# Substitutions at the interface of a minibinder and a GNAT acetyltransferase

The target is a GNAT family N-acetyltransferase from Mesorhizobium, possibly a single domain of it: MTGRATDLETAMMTDDPASTISGTIAVVDLSSKCRDEMFRLYERYYDAADRDRFEHDLAEKKTVVLVRSGSGDIIGFSTIFIGRQNVDGALVNYLFSGDTVLDASRWGDPVLLRAWFRAAGAVKASLGGGQLFWFSIMGGHRTFRILPNFFRQFFPAFDDHAAPDLARVRDRIAAARYGDHFDPETGLVDFGSSQGHLRQQWAGVEETAVRNRHAAFFLRANPFYFRGVELACIAEFDLRNLKRYGATSFAEGMAQD

The starting design is a 63-residue helical minibinder: MKYEDMTSEDYLELILKFLNEANKSLSDKEIKEKFTKLVDLAIKDPEAAAEEMQDFIKEVKEQ

The site comprises target H141 and a stretch of loop and helix from E207 to R227. Binder helix 1 runs from target E207 and T208 past H141 to the aromatic pair Y225 and F226. Binder helix 2 covers target A216, L219, P223 and F224, and forms salt bridges with R220 and R227. Throughout, residues numbered above 63 belong to the target.

All structures and binding effects here are computed, not measured. Each variant is built on and compared with the template, meaning the best design so far.

## 1. I43E

The predicted verdict on I43E is greatly reduced binding. In the template, I43 on helix 2 rests against target A216, whereas the variant cannot be placed reliably on the target. A carboxylate probably pays to shed water beside alanine's methyl group and gains little in return.

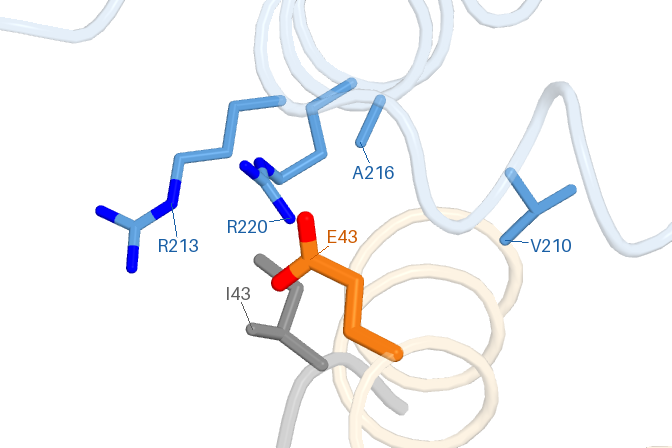
I43E is shown with the old side chain in gray, the new one in orange, and target V210, R213, A216 and R220 in blue. These views use one predicted model apiece and draw its polar contacts as dashes; the description keeps to bonds found in a majority of the models.

## 2. N23D + I43E

Predicted affinity after N23D + I43E stands below the template's. N23 on helix 1 ordinarily touches target F226 and hydrogen-bonds to R227. The loss is milder than with I43E alone, so aspartate may compensate somewhat, but there is no dependable structure to show how.

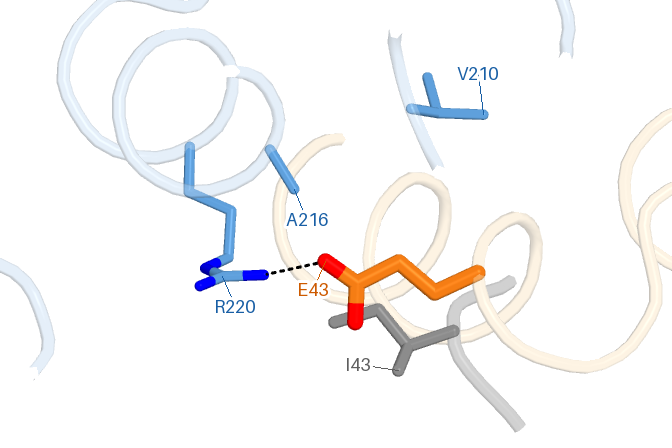
I43E is shown with target V210, A216 and R220.

## 3. E4K

For the E4K variant, we'd expect weaker binding than the template's. E4 lies in a binder loop without lasting target contact, and reversing its charge leaves the binding mode uncertain. The contacts do not explain this loss.

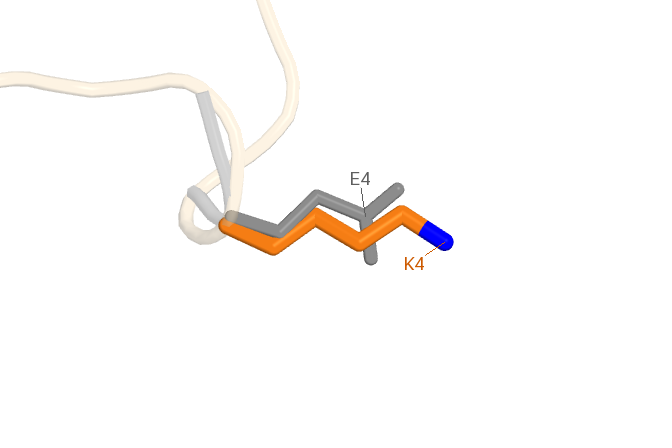
E4K is overlaid on the template's pose, with no target residue near enough to draw.

## 4. E4K + L12Y

E4K + L12Y leaves the binder's predicted hold on the target tighter. K4 still has no steady partner. On helix 1, L12 lay against target H141 and A209, while Y12 meets H141 and Y225. Binder S8 gives up a hydrogen bond to target T208.

Since E4K alone was unfavorable, the gain points to tyrosine, whose larger ring plausibly suits these aromatic neighbors. Both substitutions enter the template.

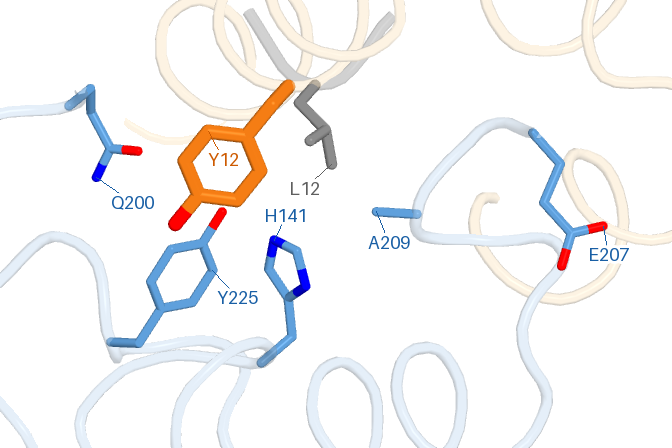
L12Y is shown with target H141, Q200, E207, A209 and Y225.

## 5. I43E

The I43E variant looks, by prediction, like a much worse binder than the new template. Here I43 touches both V210 and A216 of the target, and glutamate again yields no trustworthy complex. Y12 apparently cannot offset a charge against this nonpolar patch.

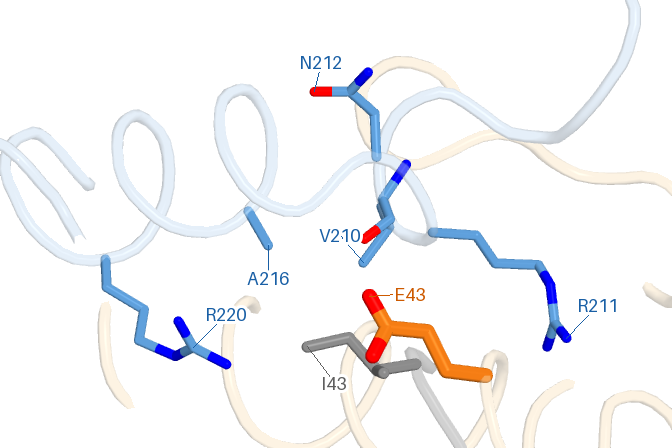
I43E is overlaid on the template's pose beside target V210, R211, N212, A216 and R220.

## 6. E9F + L19V

The computed verdict on E9F + L19V is sharply reduced binding. On helix 1, E9 only grazes target R142 and G204, while L19 sits against Y225 and F226. The variant has no well-defined placement. Valine may be too short to reach the rings, or phenylalanine may suit the polar edge poorly; the pair cannot separate these effects.

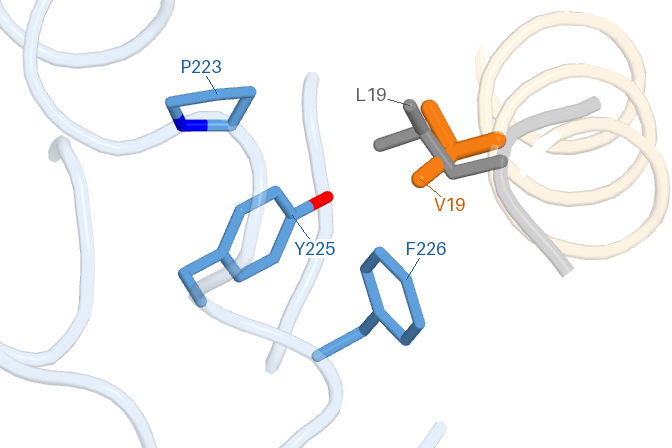
L19V is shown with target P223, Y225 and F226.

## 7. I43E + P46A

Modelled affinity after I43E + P46A stands far below the template's, with no reliable arrangement of the complex. I43 had covered target V210 and A216, whereas P46 on helix 3 had no stable contact. I43E alone already causes a large predicted loss, and alanine does not rescue it.

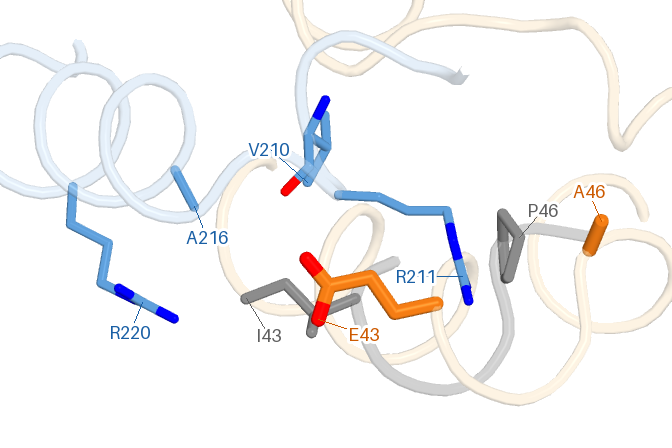
I43E + P46A is overlaid on the template's pose near target V210, R211, A216 and R220.

## 8. Y12L + K32R

For Y12L + K32R, we'd expect much weaker binding than the template's. The substitutions remove the ring touching target H141 and Y225 and change the helix 2 lysine lying against target P223. The new contacts are uncertain. Losing tyrosine is a plausible cause, though arginine's broader tip could also matter.

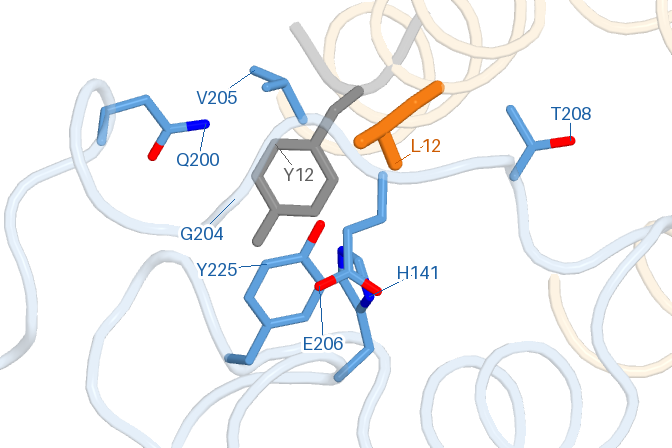
Y12L is shown among target residues including H141, T208 and Y225.

## 9. N23D

N23D is predicted to tighten the binder's hold. Aspartate keeps the contact with target F226 and turns the hydrogen bond to R227 into a salt bridge. Being nearly the same shape as asparagine, it likely adds charge attraction without disturbing the fit.

Elsewhere, Y12 now touches target V210 and hydrogen-bonds to its backbone, and P46 meets target R211. These shifts may contribute too. N23D joins the template.

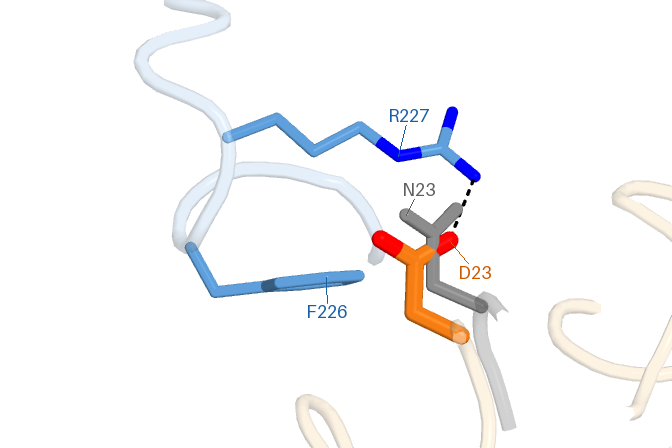
N23D is shown with target F226 and R227.

## 10. E9N + D40W

As modelled, E9N + D40W looks like a far worse binder than the template and finds no convincing position. Both substitutions remove salt bridges, E9's with target R142 and, on helix 2, D40's with target R220. Either lost charge, or tryptophan's bulk, could be responsible.

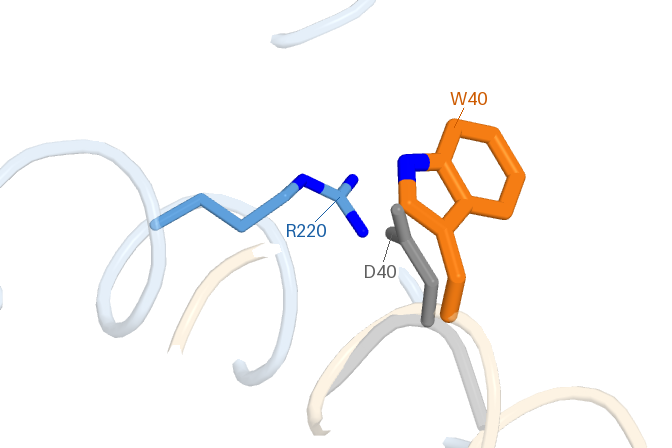
D40W is overlaid on the template's pose beside target R220.

## 11. I43E

The predicted verdict on I43E is once more a large loss of binding. Isoleucine's contact with target A216 gives way to an unresolved complex. Although target R211 and R220 are nearby, their positive charges do not seem to compensate for losing a hydrophobic side chain here.

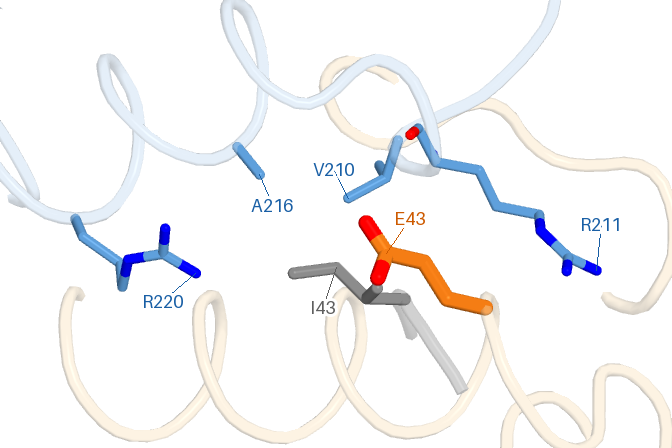
I43E is overlaid on the template's pose with target V210, R211, A216 and R220.

## 12. S8P + V39A

Computed affinity after S8P + V39A falls far below the template's. S8 had hydrogen-bonded to the backbone of target E207, and V39 on helix 2 had nestled against A216 and R220. The variant's own contacts cannot be assigned. Proline removes a hydroxyl and may distort helix 1, while alanine may leave a gap, so either could be at fault.

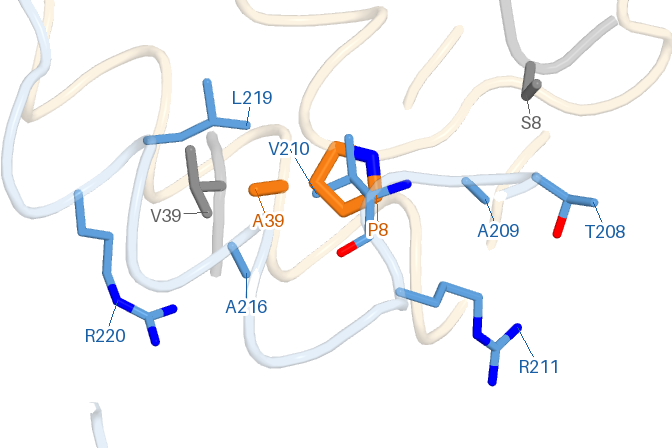
S8P + V39A is overlaid on the template's pose near target residues including T208, A216, L219 and R220.

## 13. I15Q

For the I15Q variant, we'd expect much stronger binding than the template's. I15 on helix 1 only brushes target V210, L219 and Y225, and glutamine just skims the latter two.

The other changes are indirect. S8 trades its hydrogen bond to target E207 for packing, Y12 shifts from target A209 to T208, I43 reaches target R211, and E9 loses its salt bridge to target R142. Glutamine may let the helices settle differently, but the contacts do not account for so large a gain. I15Q is carried forward.

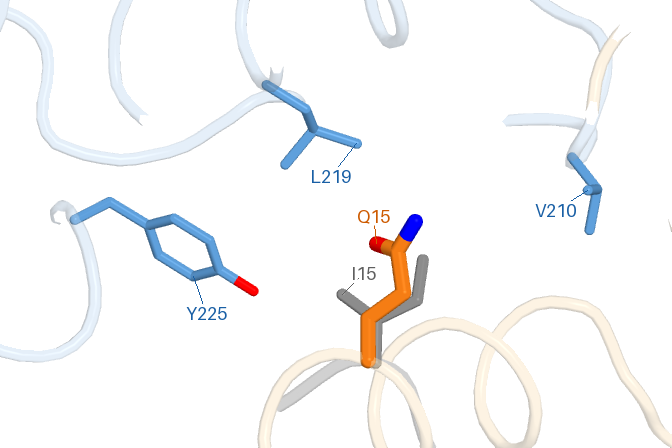
I15Q is shown with target V210, L219 and Y225.

## 14. L19A

L19A leaves the predicted hold far looser, with no clear binding mode. Leucine spans target Y225 and F226, which a lone methyl group probably cannot do. This single substitution supports a need for hydrophobic reach, consistent with the earlier variant containing L19V.

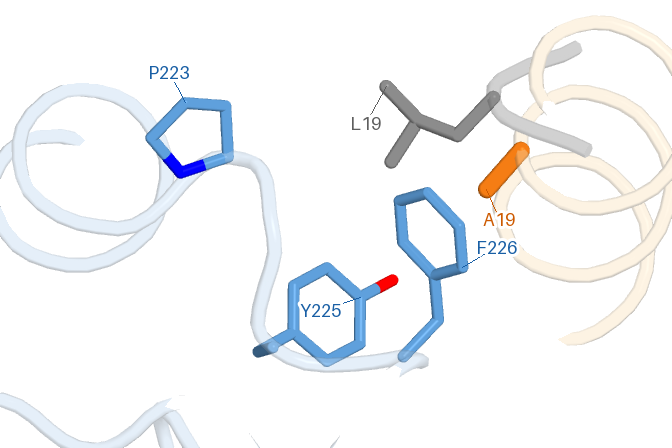
L19A is shown with target P223, Y225 and F226.

## 15. Y12L

In the prediction, Y12L looks like a much worse binder than the template. Tyrosine contacts target H141 and T208 and hydrogen-bonds to the A209 backbone. Leucine keeps only H141, and I43 also loses touch with target R211. This reversal isolates position 12 and suggests that tyrosine's reach and hydrogen bonding help seat the binder.

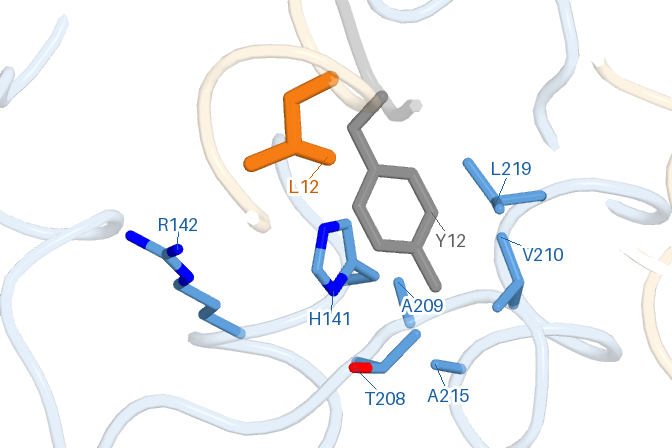
Y12L is shown among target residues including H141, T208, A209 and V210.

## 16. E9M

The computed verdict on E9M is essentially unchanged binding. Methionine keeps the backbone hydrogen bond to target E207 and removes a like charge beside it. S8 gains a backbone hydrogen bond to E207, while Y12 and L16 reach target L219 and Y225, respectively. These apparent benefits bring no clear gain, so the template keeps E9.

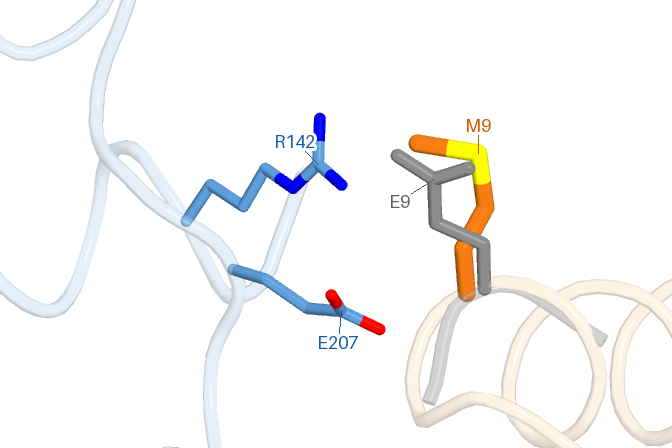
E9M is shown with target R142 and E207.

## The final design and what the target favors

The best design carries E4K + L12Y + I15Q + N23D: MKYKDMTSEDYYELQLKFLNEADKSLSDKEIKEKFTKLVDLAIKDPEAAAEEMQDFIKEVKEQ

It is predicted to bind far better than the starting design, and its interface is modelled with confidence.

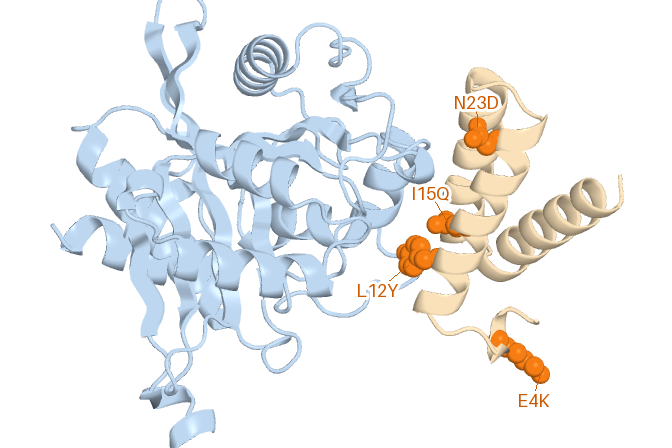
The final complex is shown with the target in pale blue, the binder in pale orange, and side chains that differ from the start as orange spheres.

On helix 1, the predictions favor tyrosine at 12 beside target H141, a leucine-sized hydrophobe at 19 against Y225 and F226, and aspartate at 23 facing R227. They strongly prefer glutamine to isoleucine at 15, for unclear reasons. Position 9 tolerates methionine, and K4 has no demonstrated benefit of its own.

On helix 2, they favor nonpolar I43 against target A216. F35 and V39 extend that hydrophobic surface, and acidic D28 and D40 pair with target R227 and R220, although none of these four is tested alone.

The predictions argue against glutamate at 43, alanine at 19 and a return to leucine at 12. Substitutions seen only in losing pairs, such as S8P, V39A and D40W, warrant caution, but their individual costs remain unknown.